# Edits to a minibinder against bacterial alpha-mannosidase

Target, bacterial alpha-mannosidase (possibly a single domain): MKAVSRVHITPHMHWDREWYFTTEESRILLVNNMEEILCRLEQDNEYKYYVLDGQTAILEDYFAVKPENKDRVKKQVEAGKLIIGPWYTQTDTTIVSAESIVRNLMYGMRDCLAFGEPMKIGYLPDSFGMSGQLPHIYNGFGITRTMFWRGCSERHGTDKTEFLWQSSDGSEVTAQVLPLGYAIGKYLPADENGLRKRLDSYFDVLEKASVTKEILLPNGHDQMPLQQNIFEVMDKLREIYPQRKFVMSRFEEVFEKIEAQRDNLATLKGEFIDGKIYARASHHRFYAYGYQNCPRAY

Starting binder: VTEKQRERIRKLIEGLAAAGDDEEAIRDALADFAEEVVAATPPDRREMVRAFREGLKQAGFPKEHQFFIESTLLEELKDARYAARR

Predicted complex (target, then binder):
């Protein structure tokens, strides 16, 4: 039977050190999590990648406590297994100035030079929306790819997750929207019943919204340890979804597949702001596919 | 953390244990708690979250399920915070 989609398991974390933890608590969690990440990447060649949030400020915090581990980090970045940058900090591009956006890319990309190549993807998992200046700014840094969650909906011209996005000056990026957010693949169950309960409806949503059938399933969450048994889970996924192909990927590999299908992508322009969705705290999974502030897009 | 808040947290954790692997029920219960946390003063917010995490750790869940619950609370807190940014 022909494969319906390719599902990219992308190990990652999102770091928010100022939300519900003191600075000291956040640093303890970071040190413990980084040790697990580094050990896993060093000891298990099948654990190909870890995406370190796209913010180099996390490394600054780490080396304030563990400066002796700089060489360990450098080795994994150079091996292409630990993925860092391009931001110093991720900001809400609907609130901050263009200067702030530019400075965060400048500092983040500079921080990466001590370790290796930055991830050249404008990765903004938590911005409330997307400034229309972003393709212009990104192209000035040699960034032609962006990934984000919030702000874009069918009102902006497509109900699909992949498109070309242009600023008014013709600057362009390939965009991938995360319609169900960056945490849907966290702590996946290792049993068939648990996997089907979580993923059957998610695949229905994600595959309907996909142009390319390259599906992101981010394996991670805010500030929590990596999932140790992910290969046990992937073996089970292959058993229960034989028409889908499951691979461990970094975001760049997903974009390569999307870009190979460039001719099938719509082109969108302008900013992506949809403030109506902010009113529903518990309903992430309805956010990106285009029903805002209407009572029930379920 | 007040005695009323401790009892609220105890009841929440009992309900999470009863929900088993019903992820929708777990998320709904945590969403209600997240709204309560965001409505509290900043010192109380941190104390409520800490008390919840301590109680959850003592409840004896399998470690992966404990992490699923903790991470789900953080998601709901983030959503409640974004809703309140207005």

All structures and binding outcomes here are computed predictions, with no experimental measurement behind them.

## E70M and R81Q

In the binder's fourth helix, Glu70 lay against target Met224 and Arg81 against target Trp19. Relative to the starting template, E70M with R81Q greatly weakened the predicted association. No reliable pose emerged. Removing two charges and an arginine that could cover the tryptophan ring may have mattered, but neither edit was isolated.

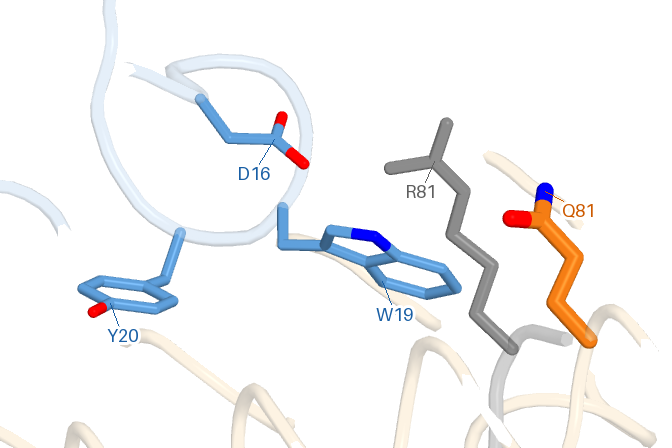
R81Q is shown near target Asp16, Trp19 and Tyr20, with the old side chain gray, the new one orange and target residues blue. The close-ups each come from a single predicted structure, whose polar contacts are dashed; the description keeps to bonds found in a majority of the models.

## E76A

Binder Glu76, in helix 4, only grazed target Ser282. In the E76A variant, the modelled interaction was strengthened, and this candidate became the template. Ala76 made no lasting target contact, so any benefit was probably indirect, perhaps from alanine's preference for helices.

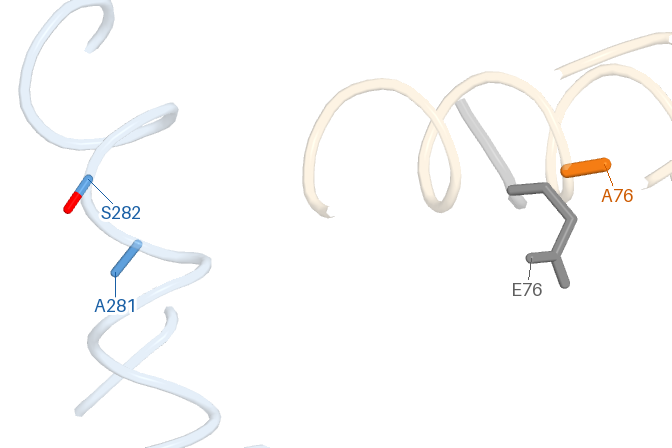
E76A is shown with target Ala281 and Ser282.

## R86M

Arg86, the binder's last residue, had no consistent target contact. The R86M variant was predicted to bind much worse. Met86 met target Gly275 in a shifted pose, where binder Val49 and Arg53 gained target Tyr20, but binder Phe67 lost target Met224 and binder Glu64 lost target Asn229. The hydrophobic end may have favored a poorer placement.

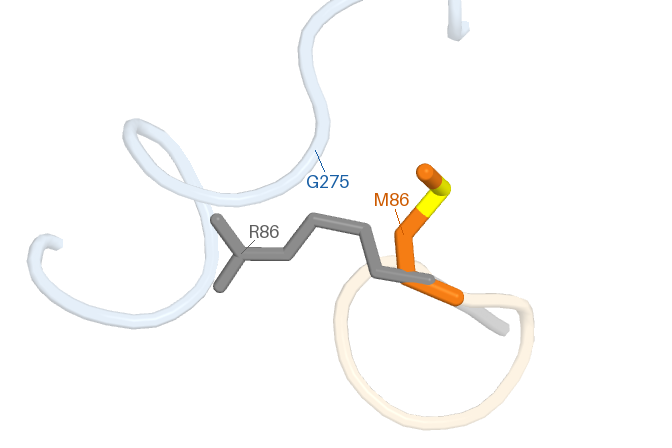
R86M is shown with target Gly275, the old binder overlaid on the new pose.

## D21Q and L74F

Binder Asp21, in a loop, formed a salt bridge with target Lys197 but sat near the like-charged target Asp191. Binder Leu74, in helix 4, rested on target Tyr20 and Phe21. Together, D21Q and L74F strengthened the computed association, and both entered the template.

The pose shifted, and Gln21 only brushed target Pro189 and Asp191. Phe74 kept both aromatic partners and also reached target Met224. Either relief of repulsion or fuller hydrophobic packing could explain the gain.

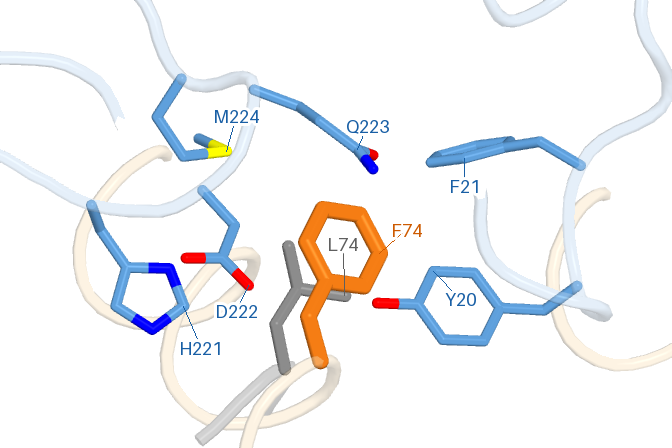
L74F is shown with target Tyr20, Phe21, His221, Asp222, Gln223 and Met224.

## R27K

Binder Arg27, in helix 2, lay near another positive residue, target Arg285. In the R27K variant, the predicted interaction was weakened. Lys27 grazed target Tyr202, while binder Arg46 lost target Thr22 and binder Ser71 lost target Met224. The local contacts did not explain why this conservative edit hurt.

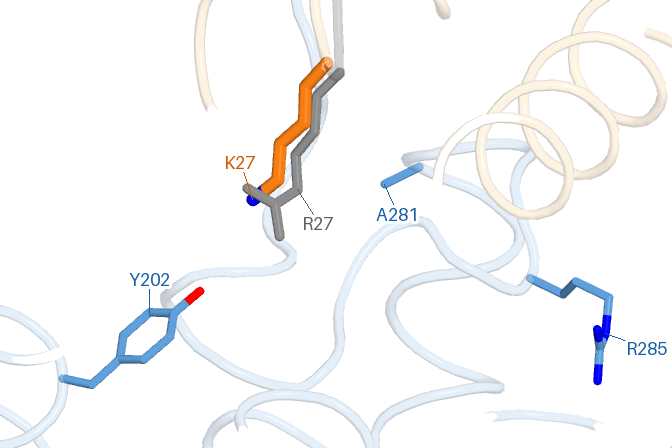
R27K is shown with target Tyr202, Ala281 and Arg285.

## L77A and R81Y

Binder Leu77, in helix 4, covered target Trp19 and Tyr20, and binder Arg81 lay against the same tryptophan one turn later. The candidate carrying L77A and R81Y was predicted to bind far worse and could not be placed with confidence. Alanine probably left the rings poorly covered, although the tyrosine may also have fitted badly.

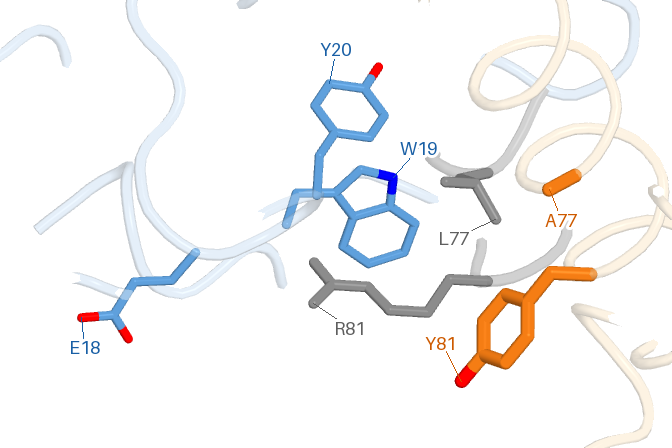
R81Y and L77A are shown with target Glu18, Trp19 and Tyr20.

## F74Y and L77Q

Binder Phe74 and Leu77 together contacted target Trp19, Tyr20, Phe21 and Met224. Relative to the template, F74Y with L77Q sharply weakened the modelled association, leaving no dependable pose. Both edits put polar groups against a largely hydrophobic surface, where burying them was probably costly.

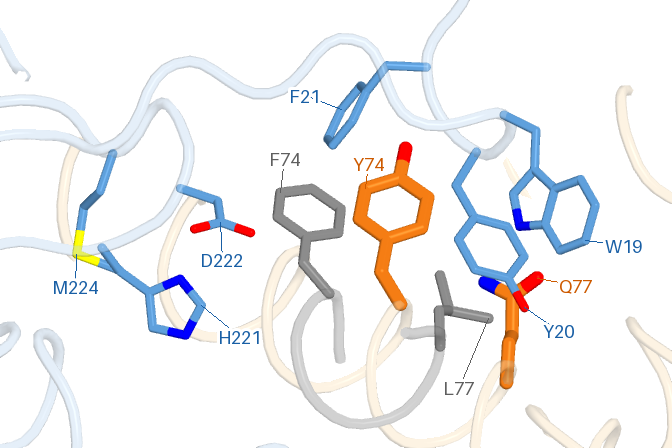
F74Y and L77Q are shown with target Trp19, Tyr20, Phe21, His221, Asp222 and Met224.

## L77I and R85D

Binder Leu77 rested on target Trp19 and Tyr20, whereas Arg85, at the end of helix 4, had no stable partner. With L77I and R85D, the predicted interaction was greatly weakened.

Ile77 kept both rings, and Asp85 met target Phe128. The binder shifted, its Glu64 losing target Asn229 and its Ser71 losing target Met224. Isoleucine's different branching or the charge reversal could have been responsible.

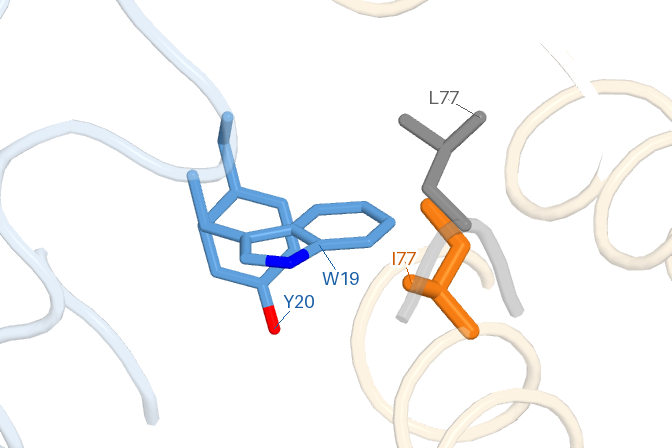
L77I is shown with target Trp19 and Tyr20.

## R46E

Binder Arg46, in helix 3, hydrogen-bonded to the backbone of target Trp19 and touched target Thr22. The R46E variant was computed to bind much worse. Glu46 scarcely reached Trp19, and the salt bridge from binder Arg50 to target Glu25 disappeared. Glutamate is shorter and cannot donate a hydrogen bond to a backbone carbonyl, which likely explained the loss.

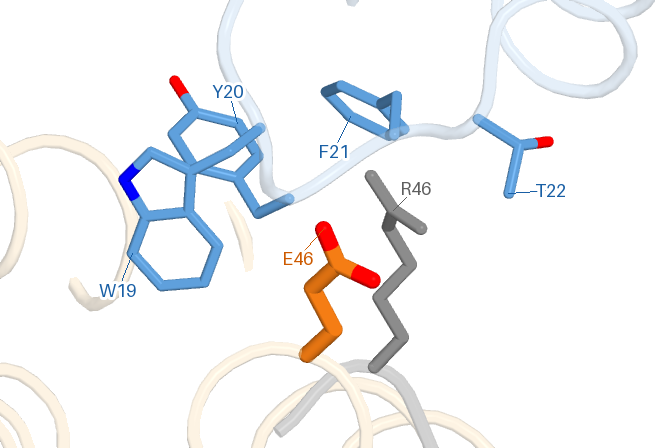
R46E is shown with target Trp19, Tyr20, Phe21 and Thr22.

## L77M and R86Q

Binder Leu77 spanned target Trp19 and Tyr20, and the binder's terminal Arg86 now grazed target Ala279. Combining L77M and R86Q weakened the predicted association.

In a shifted pose, Met77 retained only Tyr20, and Gln86 brushed target Lys276, Ile277 and Arg280. Binder Lys78 gained a hydrogen bond to target Tyr182. Losing the tryptophan contact was a plausible cause, as was removing Arg86, whose earlier replacement had also fared poorly.

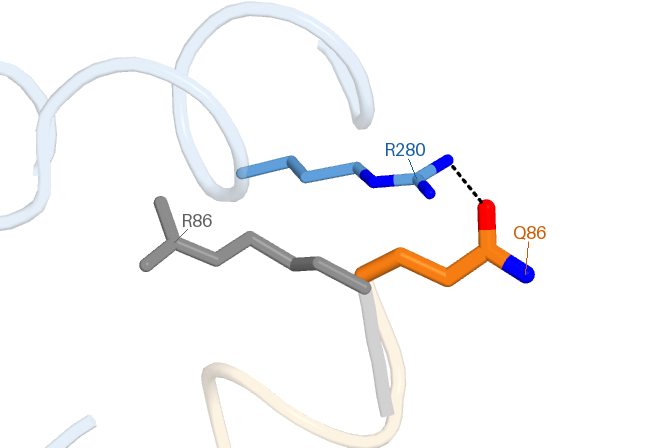
R86Q is shown with target Arg280, the old binder overlaid on the new pose.

## S71G and R81K

Binder Ser71, in helix 4, hydrogen-bonded to target Lys186 and fitted against target His221 and Met224. Binder Arg81 contacted target Trp19. In the variant with S71G and R81K, the modelled interaction was weakened.

The pose moved, and Lys81 still met Trp19, but Gly71 hardly touched the serine's former partners. Glycine lacks the hydroxyl and tends to destabilize helices, making it the likelier cause, though it was not tested alone.

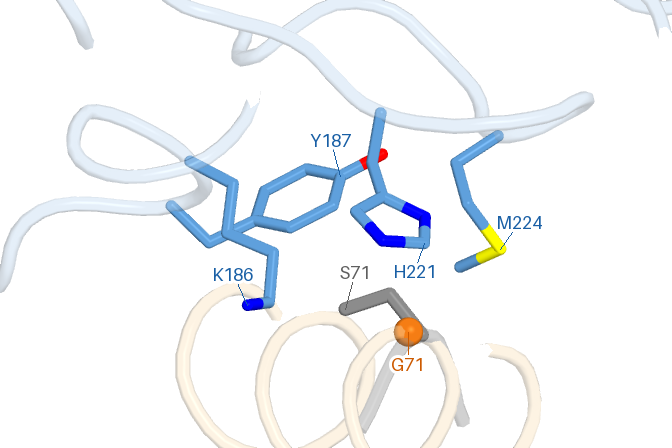
S71G is shown with target Lys186, Tyr187, His221 and Met224.

## F67A and L77M

Binder Phe67, in helix 4, sat against target Tyr187, Met224 and Pro225, and binder Leu77 against target Trp19 and Tyr20. The candidate with F67A and L77M was predicted to bind far worse.

Ala67 kept only Tyr187 and Met77 only Tyr20, and the pose shifted. The drop exceeded that of the previous L77M candidate, suggesting that the ring at position 67 mattered, although the comparison did not isolate it.

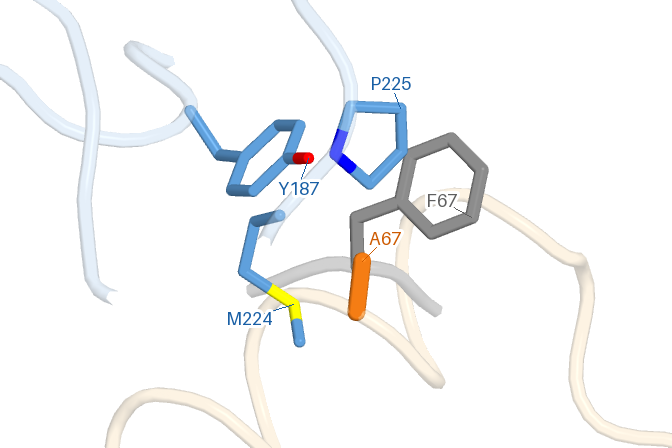
F67A is shown with target Tyr187, Met224 and Pro225.

## D32Q and R46A

Binder Asp32, in helix 2, made no persistent target contact, while binder Arg46 engaged the target's Trp19 backbone and Thr22. Relative to the template, D32Q with R46A greatly weakened the computed association, and no trustworthy pose was found. As with R46E, losing the arginine's hydrogen bond was a likely cause, though D32Q could have contributed.

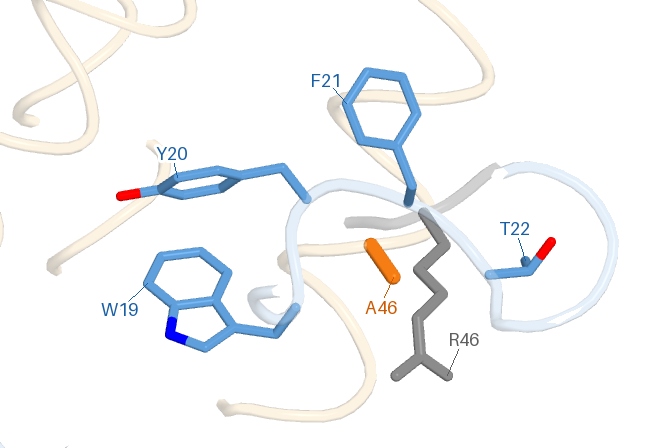
R46A is shown with target Trp19, Tyr20, Phe21 and Thr22.

## K63R and R85L

Binder Lys63 and Arg85, at opposite ends of helix 4, both lacked regular target contacts. With K63R and R85L, the predicted interaction was strengthened, and both edits were kept.

Arg63 formed a salt bridge with target Glu36, hydrogen-bonded to the backbone of target Leu226 and lay against target Gln228. Binder Glu64 gained target Gln227 and a hydrogen bond to the Gln228 backbone, while Leu85 remained unengaged. Arginine's reach and multiple donors probably helped, although the edits were not separated.

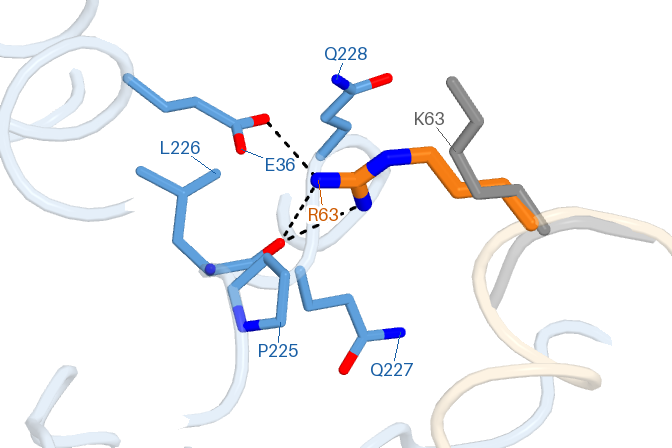
K63R is shown with target Glu36, Pro225, Leu226, Gln227 and Gln228.

## Final design

The best design carried D21Q, K63R, L74F, E76A and R85L. It had a confidently modelled interface and was predicted to bind far better than the starting binder.

Final sequence: VTEKQRERIRKLIEGLAAAGQDEEAIRDALADFAEEVVAATPPDRREMVRAFREGLKQAGFPREHQFFIESTLFEALKDARYAALR

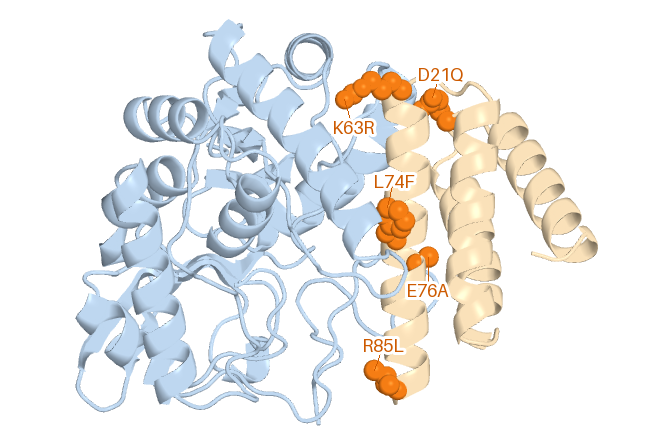
The whole final complex is shown with the target pale blue, the binder pale orange and side chains differing from the start as orange spheres.

## What the target favors

The predictions favor a hydrophobic face on binder helix 4, with Phe67 against target Tyr187, Met224 and Pro225, Phe74 across target Tyr20, Phe21 and Met224, and Leu77 on target Trp19 and Tyr20. Beside it, they favor a small hydrogen-bonding residue, binder Ser71, at target Lys186, which the unedited binder Phe68, Thr72 and Glu75 also engaged. Arginine appears to suit binder position 46 at the target's Trp19 backbone, position 81 against that residue's side chain, and position 63 at target Glu36.

The predictions argue against shrinking the hydrophobic residues, making them polar or replacing binder Arg46, and they caution that even conservative or peripheral edits, such as R27K and R86M, can hurt. Support is most direct for Arg46, since the other main interface positions were changed only in paired edits.